# Fitting an antibody Fv to V-type ATP synthase subunit F

The target is subunit F of a bacterial V-type ATP synthase, a small component of a rotary enzyme. The site considered here lies mainly in its N-terminal portion, where a strand runs between helices. The binder is an antibody Fv made of VH and VL chains.

Target sequence: MKLAIIGERDFIWGFKGVGFSIFPVSDSSQVARALDAIGKGDYSLVYITETFAKAFLEKIDEVSKMAKVDITIIPGIQEKKLGLEKLRKIAIRAVGADIFSESQGVG

Starting Fv: VH: QVQLVQSGAEVKKPGASVKVSCKVSGYLSTRSIIHWVRQAPGKGLEWMGGFVRIYGQAIYAQKFQGRVTMTEDTSTDTAYMELSSLRSEDTAVYYCATDPYKGPKTINFGPWGQGTLVTVSS VL: QSVVTQPPSVSAAPGQKVTISCSGSSSNIDYSGVSWYQQLPGTAPKLLIYDNNKRPSGIPDRFSGSKSGTSATLGITGLQTGDEADYYCGTDDYELQAYVFGGGTKLTVL

Predicted structure:
């Protein structure tokens, strides 16, 4: 099972540590390139932040159908604390464990 | 103004471990990443990994996975990189560097520590 | 062999212009963009260019950067003997999930 996340660099970069491929984006051309890379890959589940998803809804649907990949839009990250809680829920759903807490000595 | 001050040079034998410290002075956002980069004598720069402060987790380059640990002690604002099972090819200058939270959209290393020479010899 | 390649050396006379290339791929330079670092002899690297073509405060405008597709270029005009250093490009690679540096380019000012 191969996981990816598309979104704001400072929000998604930590996902590298939990086995996601990350696709940082800051403009529309990067979003288009990220979606093209997803379409050519073998990803099972992909998350995209709402900030960048709105202008690409048709392309998201097209790539999802053509590559048989689940692309899920997740809320924006303006509030980092709320974003972290959503990241934990996404990771738990995807890999069955809260691996974000291991390196902080939760154990 | 962020400054990074590293611990002093070390000489180690093969098979030992080394722990390099990097003290952060000035404000550094919890959303920043503290990266570690090494440079063998006469060679180029090699990214080793980074500690993602907001998640309290490290991300390691595949080459070092299993031999390196990166941590931070928030009570002293000091980051650490520990490399175990040292070999002669681990002889290098080890740098810490930070990636600013806001501004640049590409990953870049603005502030760098002064470097710590680690020599591995029998 | 580095995933991102640079010429091993370049040289030019004081006052002249030099360019340093950085060649990568769609998974790194094309996607992520590039930063450039200057390393003077015996010192830590210093950020010279970020976001392909932007200079941090304190970097003179005779240093410039550009990116086209999978390649990037650092330009240095009005060469000075103090510019003699190693220059590295750096970028994020989404296939390797790692930050990668080019192999470095030694600039000699003759």
């Amino acid at each position: 099972m191969k996981l990816a996340i598309i979104g704001e660099r400072d929000f998604i970069w930590g996902f590298k540590g939990v086995g996601f491929s990350i696709f940082p984006v800051s403009d529309s051309s990067q979003v288009a390139r990220a979606l093209d890379a997803i379409g050519k890959g073998d990803y099972s589940l992909v998350y995209i932040t709402e900030t960048f998803a709105k202008a690409f809804l048709e392309k998201i649907d097209e790539v999802s159908k053509m590559a048989k990949v689940d692309i899920t839009i997740i809320p924006g990250i303006q509030e980092k604390k709320l974003g972290l809680e959503k990241l934990r829920k996404i990771a738990i759903r995807a890999v069955g464990a809260d691996i974000f807490s291991e390196s902080q000595g939760v154990g | 103004q962020v400054q990074l001050v590293q611990s002093g040079a070390e000489v180690k034998k093969p098979g030992a471990s080394v722990k390099v410290s990097c003290k952060v002075s000035g404000y550094l956002s919890t959303r920043s990443i503290i990266h570690w980069v090494r440079q063998a004598p006469g060679k180029g720069l090699e990214w080793m990994g980074g500690f993602v402060r907001i998640y309290g987790q490290a991300i390691y380059a595949q080459k070092f996975q299993g031999r390196v640990t990166m941590t931070e002690d928030t009570s002293t604002d000091t980051a650490y990189m520990e490399l175990s099972s040292l070999r002669s090819e681990d002889t290098a200058v080890y740098y810490c560097a930070t990636d600013p939270y806001k501004g640049p959209k590409t990953i870049n290393f603005g502030p760098w520590g002064q470097g710590t020479l680690v020599t591995v010899s029998s | 062999q580095s995933v991102v390649t640079q010429p091993p050396s370049v040289s030019a006379a004081p006052g002249q212009k030099v360019t340093i290339s950085c060649s990568g791929s769609s998974s790194n330079i094309d996607y992520s963009g590039v930063s450039w670092y200057q390393q003077l002899p015996g010192t830590a690297p210093k950020l010279l260019i970020y976001d392909n073509n932007k200079r941090p405060s304190g970097i003179p405008d005779r240093f410039s950067g550009s990116k086209s597709g999978t390649s990037a270029t650092l330009g240095i005009t009005g060469l000075q003997t103090g510019d003699e250093a190693d220059y590295y490009c750096g970028t994020d690679d989404y296939e390797l999930q790692a930050y990668v540096f080019g192999g470095g380019t030694k600039l000699t000012v003759l």

All structures here are modeled, and every effect on binding is a prediction rather than a measurement. Numbering is sequential along each chain. Binder residues carry a VH or VL label, and unlabeled residues belong to the target. Each step mutates the incumbent, the best design so far, and is compared with it. The first incumbent is the starting Fv, which the model cannot place reliably on the target.

## The binding loops of VL and VH

Step 1 makes VL Y31R in CDR-L1, and predicted binding worsens. An aromatic ring gives way to a flexible, positively charged side chain. Neither version docks reliably, so the loss cannot be traced to a particular contact.

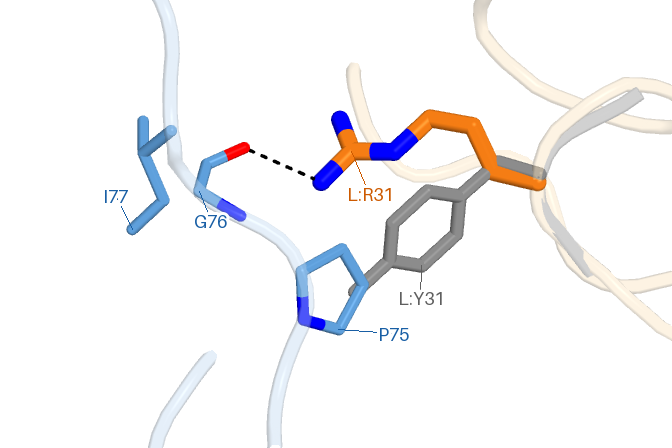
VL Y31R near target Pro75, Gly76 and Ile77, with the old binder laid onto the new pose, the old side chain in gray, the new one in orange and target residues in blue. In every panel, a dashed line is a polar contact in that particular model; the text goes by what most predictions agree on, which may be fewer bonds.

Step 2 is VH T106I in CDR-H3, and its computed effect is neutral for binding. Isoleucine keeps the β-branching of threonine but lacks its hydroxyl. The placement remains uncertain, so this tie says little about what the position needs.

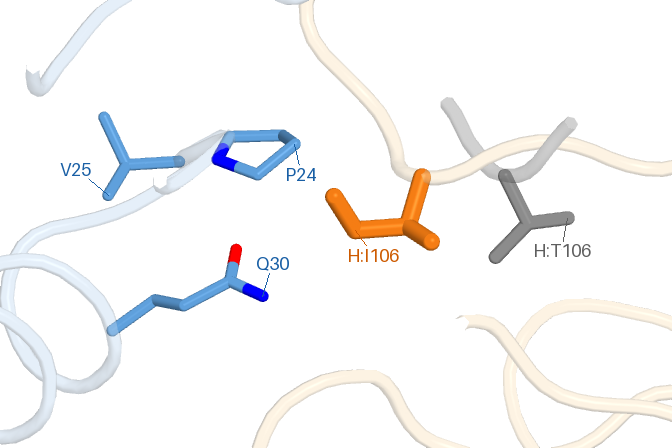
VH T106I with target Pro24, Val25 and Gln30.

Step 3 examines VL Y31D + S32L, and the result is a predicted loss relative to the incumbent. CDR-L1 trades a ring for an acid and a small polar residue for a hydrophobic one. There is still no dependable complex, and the two effects cannot be separated.

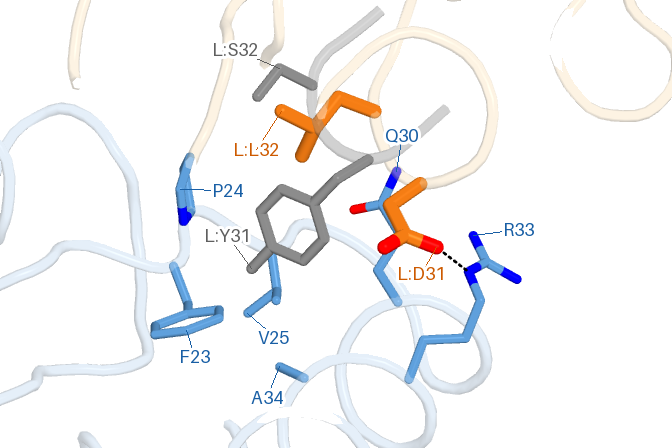
VL Y31D + S32L with target Phe23, Pro24, Val25, Gln30, Arg33 and Ala34.

In step 4, the model suggests that VH Y55L hinders recognition of the target. Leucine keeps this CDR-H2 position hydrophobic but gives up the flat ring and its hydroxyl. With both poses unresolved, contacts offer no explanation, and the starting Fv remains the incumbent.

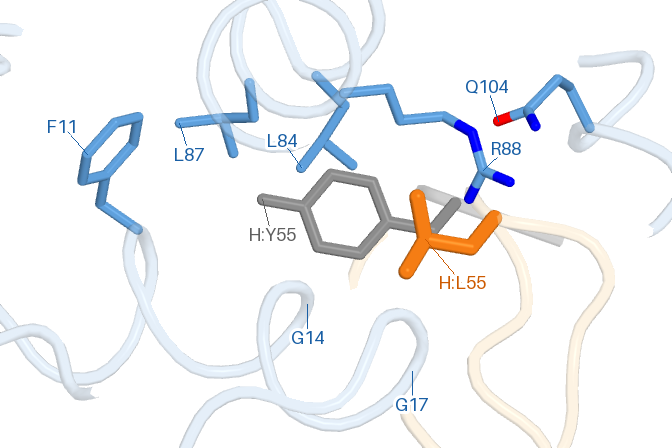
VH Y55L with target Phe11, Gly14, Gly17 and Leu84.

## The VH side of the interface

Step 5 introduces VH K102E in CDR-H3, and modeled binding improves. The Fv now adopts a pose whose contacts can be read, although VH Glu102 itself has no persistent partner on the target. The benefit is presumably indirect: reversing the charge may alter the loop's shape or ease its approach to a surface bearing Arg9. This variant becomes the incumbent.

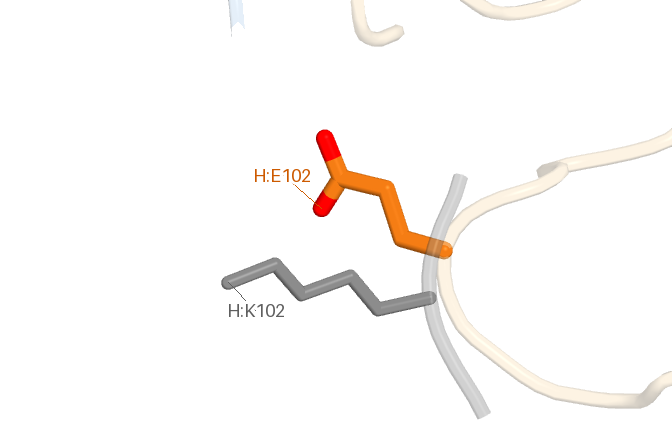
VH K102E, with no target residue close enough to be drawn.

For VH I54V in step 6, the predicted effect on binding is neutral. In CDR-H2, VH Ile54 only grazes Lys81 and Leu82, and the shorter valine only grazes Asp10. Elsewhere, the VH Thr106 backbone gains a hydrogen bond to Arg9, while VH Arg31 stops resting against Lys80. Position 54 appears peripheral enough to spare a methyl group, and the incumbent stands.

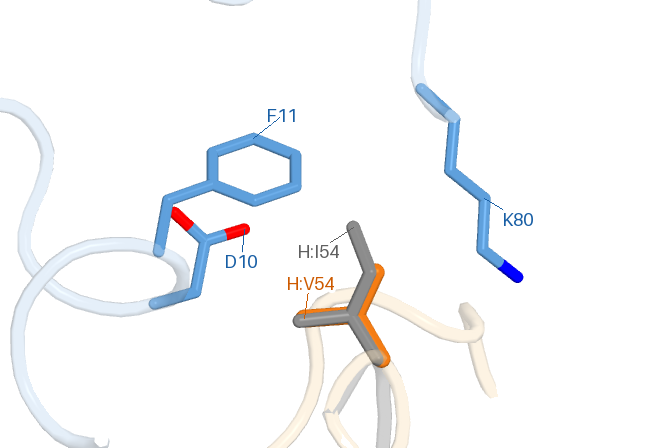
VH I54V with target Asp10, Phe11 and Lys80, the old binder laid onto the new pose.

Step 7 tests VH R31P + P104S, and the result is a computed gain over the incumbent. In CDR-H1, VH Arg31 lies against Asp10 and Lys80, forming a salt bridge with the first and a hydrogen bond to the backbone of the second. Proline keeps none of these. In CDR-H3, VH Pro104 brushes Arg9, and its serine replacement brushes both Arg9 and Ser26. VL Asp92 gains a salt bridge to Arg9, and VH Lys105 loses its packing against Ser26.

Stiffening one loop while loosening another may let the Fv seat better, but neither mutation can be credited alone. Both are carried forward.

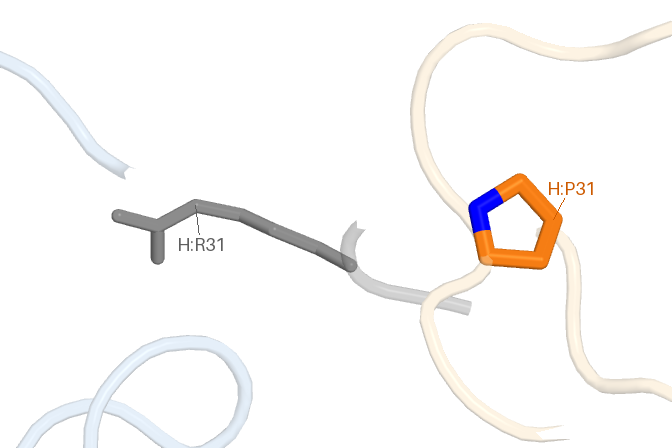
VH R31P, with the old binder laid onto the new pose and no target residue close enough to be drawn.

Step 8 applies VH Y55L to the new incumbent, and the model suggests that it severely hinders recognition. VH Tyr55 lies against Gly14, whereas the leucine variant has no reliable pose. Glycine leaves a shallow patch on a helix, which a flat ring probably covers better than a branched chain can.

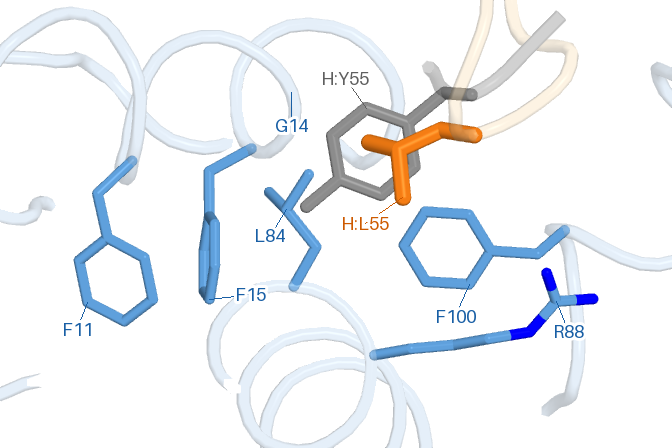
VH Y55L with target Phe11, Gly14, Phe15 and Leu84.

Step 9 makes VH Y55I, and predicted binding worsens sharply. The Gly14 contact again disappears along with any dependable placement. The losses with both aliphatic residues imply that hydrophobicity is not enough here, though they do not distinguish the need for a ring from the need for a hydroxyl. VH Tyr55 stays.

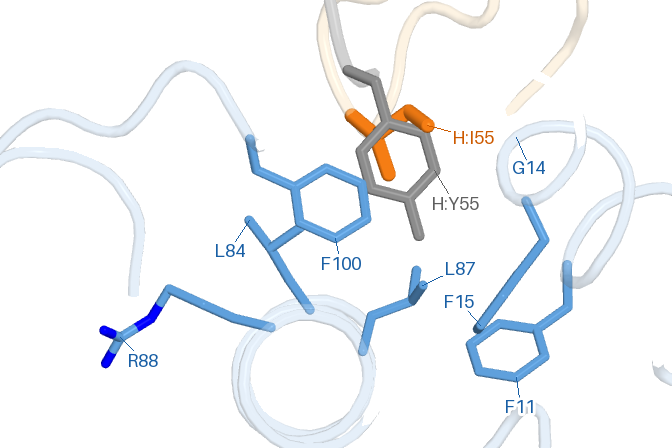
VH Y55I with target Phe11, Gly14, Phe15 and Leu84.

## CDR-L1 and the surface around Arg33

Step 10 returns to VL Y31R, and the computed effect is strongly unfavorable for binding. In the incumbent, VL Tyr31 nestles against Phe23, Arg33 and Ala34. It also hydrogen-bonds to the Pro24 backbone and uses its own backbone to bond with Gln30. With arginine, the model can no longer settle on a pose.

A positive charge beside Arg33 may be unwelcome. However, the aspartate-containing variant of step 3 also loses, so the simpler inference is that this partly nonpolar patch needs the ring. The mutation is dropped.

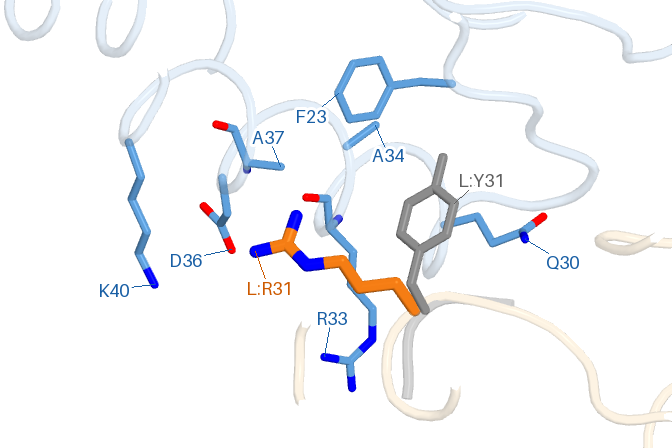
VL Y31R with target Phe23, Gln30, Arg33 and Ala34, the variant laid onto the earlier design's pose.

Step 11 examines VL D30S + S32H, and the result is predicted parity with the incumbent. The salt bridge from VL Asp30 to Arg33 shrinks to a glancing contact with serine. VL Ser32 only skims Gln30, whereas histidine settles against Pro24.

The contacts around Arg9 also shift. Its salt bridge passes from VL Asp92 to VH Asp99, and its hydrogen bond from the VH Lys105 backbone to that of VH Thr106. VH Lys105 also loses a salt bridge to Asp27. Gains and losses plausibly cancel, and neither mutation is kept.

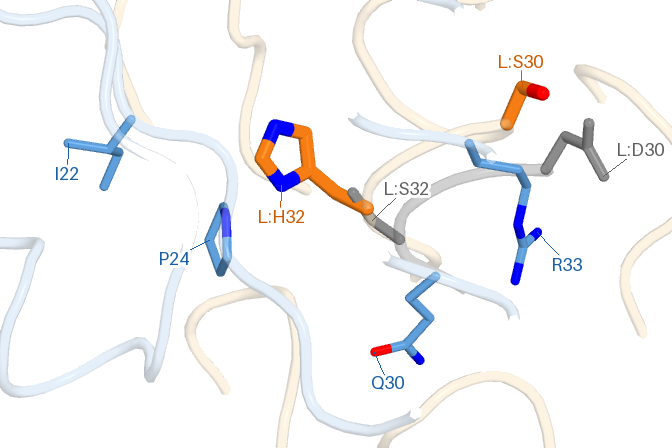
VL D30S + S32H with target Ile22, Pro24, Gln30 and Arg33.

## CDR-L3 and the neighboring VH loops

In step 12, the model suggests that VH A58P + VL D92N impairs recognition. VH Ala58, in CDR-H2, has no lasting target contact, and proline reaches Gly17 only marginally. In CDR-L3, VL Asp92 gives up its Arg9 salt bridge, and asparagine merely brushes Trp13. Arg9 again switches to VH Asp99 and the VH Thr106 backbone, leaving the VH Lys105 backbone.

Asparagine may offer too little in return for the lost charge, or proline may strain its loop. The pair is discarded with the cause unresolved.

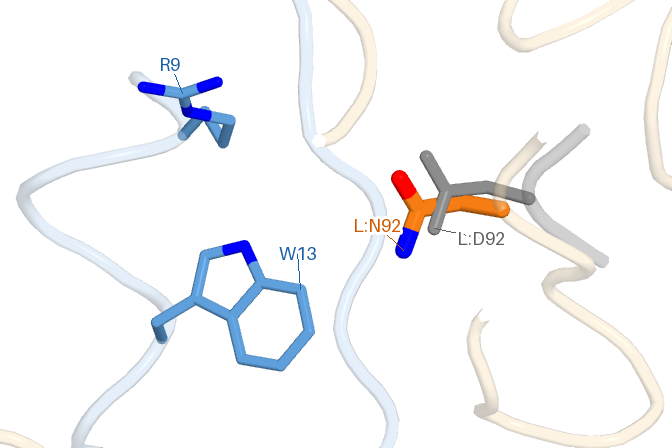
VL D92N with target Arg9 and Trp13.

Step 13 introduces VH T106L, and modeled binding falls steeply. VH Thr106 has only slight contact with Arg9, yet the leucine variant cannot be placed reliably. So small a contact does not explain the loss. The β-branched side chain may help shape CDR-H3, which would fit the tie with isoleucine in step 2, although that comparison lacks a trustworthy pose. Threonine is retained.

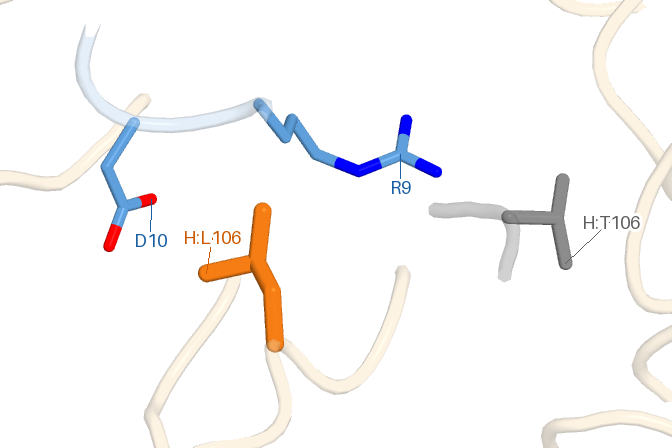
VH T106L with target Arg9 and Asp10, the variant laid onto the earlier design's pose.

For VH I33Y + Q57Y in step 14, the computed effect is neutral for binding. In CDR-H1, the packing of VH Ile33 against Trp13 is replaced by a tyrosine hydrogen bond to Asp10. In CDR-H2, VH Gln57 only skims Gly17, while tyrosine covers Gly14 and Gly17 and bonds to the Gly14 backbone. Better coverage of the glycines may be offset by the lost tryptophan contact. The incumbent is unchanged.

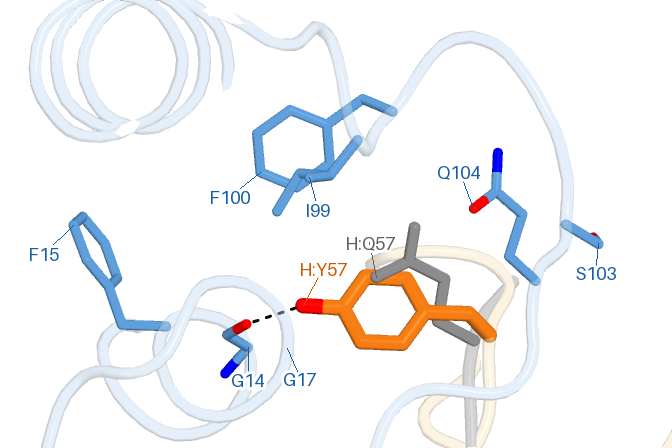
VH Q57Y with target Gly14, Phe15 and Gly17.

Step 15 tests VL D92F, and the result is a large predicted gain over the incumbent. The aspartate's salt bridge to Arg9 is replaced by a ring lying against Ile22 and Pro24. Arg9 pairs with VH Asp99 instead and loses its bond to the VH Lys105 backbone. VH His35 now presses against Trp13, and VH Gln57 against Gly17.

The VH Asp99 bridge also appears in steps 11 and 12 without a net benefit, so it is unlikely to explain the gain alone. More probably, phenylalanine buries the nonpolar surface of the strand, which aspartate and asparagine cannot do, while Arg9 still has an acidic partner. This variant becomes the incumbent.

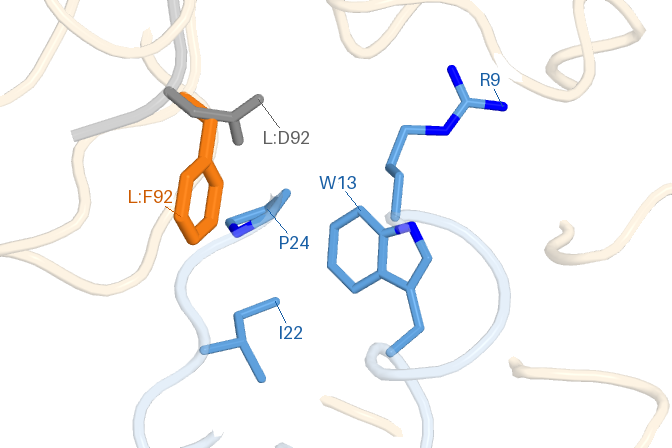
VL D92F with target Arg9, Trp13, Ile22 and Pro24.

In step 16, the model suggests that VH Q57N + VL Q97W greatly hinders recognition. The shorter VH Asn57 leaves Gly17 to lie against Gly14 and bond to its backbone. In CDR-L3, VL Gln97 contacts Ser21 and Ile22, hydrogen-bonds to the Ile22 backbone, and bonds through its own backbone to Lys16. Tryptophan loses that last bond but keeps the rest and adds packing against Lys16 and Phe23. Elsewhere, VH Pro31 meets Asp10, and VH Trp47 and VL Phe92 meet Trp13.

More contact evidently need not mean a better design. The bulky indole may displace CDR-L3, but the contacts do not settle which mutation is responsible, and both are rejected.

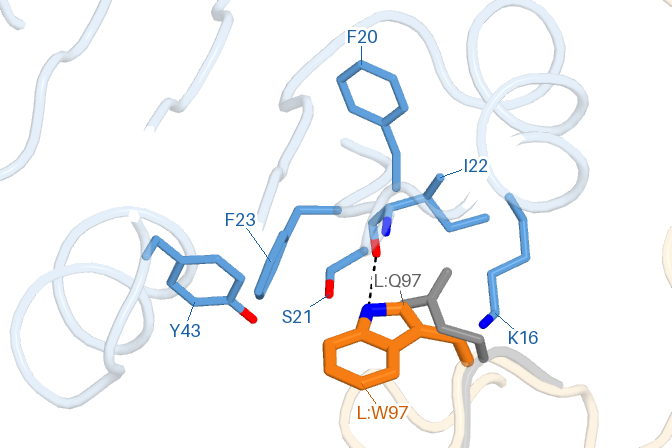
VL Q97W with target Lys16, Ser21, Ile22 and Phe23.

## What the target asks of a binder

The best design is that of step 15, carrying VH R31P + K102E + P104S and VL D92F. It has a confidently modeled interface and is predicted to bind far better than the starting Fv.

Final Fv: VH: QVQLVQSGAEVKKPGASVKVSCKVSGYLSTPSIIHWVRQAPGKGLEWMGGFVRIYGQAIYAQKFQGRVTMTEDTSTDTAYMELSSLRSEDTAVYYCATDPYEGSKTINFGPWGQGTLVTVSS VL: QSVVTQPPSVSAAPGQKVTISCSGSSSNIDYSGVSWYQQLPGTAPKLLIYDNNKRPSGIPDRFSGSKSGTSATLGITGLQTGDEADYYCGTFDYELQAYVFGGGTKLTVL

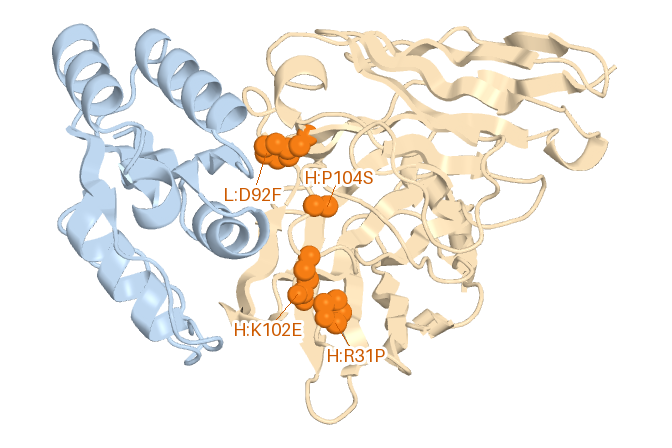
The final complex, with the target in pale blue, the binder in pale orange and side chains that differ from the start as orange spheres.

The predictions favor aromatic side chains at three positions. VH Tyr55 covers Phe11, Gly14 and Leu82 and bonds to the Phe11 backbone. VL Tyr31 fits between the Phe23–Pro24 segment and the helix bearing Arg33, and VL Phe92 covers Ile22 and Pro24. Nonpolar contact continues with VL Tyr94 against Phe23 and Ala37, and with VH Ile33, His35, Val52, Ile59 and Ile107 around Trp13.

Polar partners complete the modeled interface. Arg9 takes a salt bridge from VH Asp99 and hydrogen bonds from VH Ser104 and the backbones of VH Tyr101 and Thr106. VH Ser32 bonds to Asp10, VH Lys105 pairs with Asp27, VL Asp30 pairs with Arg33, and VL Gln97 bonds to Lys16 and the Ile22 backbone. Glutamate is preferred to lysine at VH 102, despite making no steady contact.

The predictions disfavor aliphatic replacements at VH 55, arginine at VL 31, leucine at VH 106, and the pairing of VH Asn57 with VL Trp97. They favor keeping rings on the target's nonpolar patches, and giving up a salt bridge for such packing where another residue can take over the charge.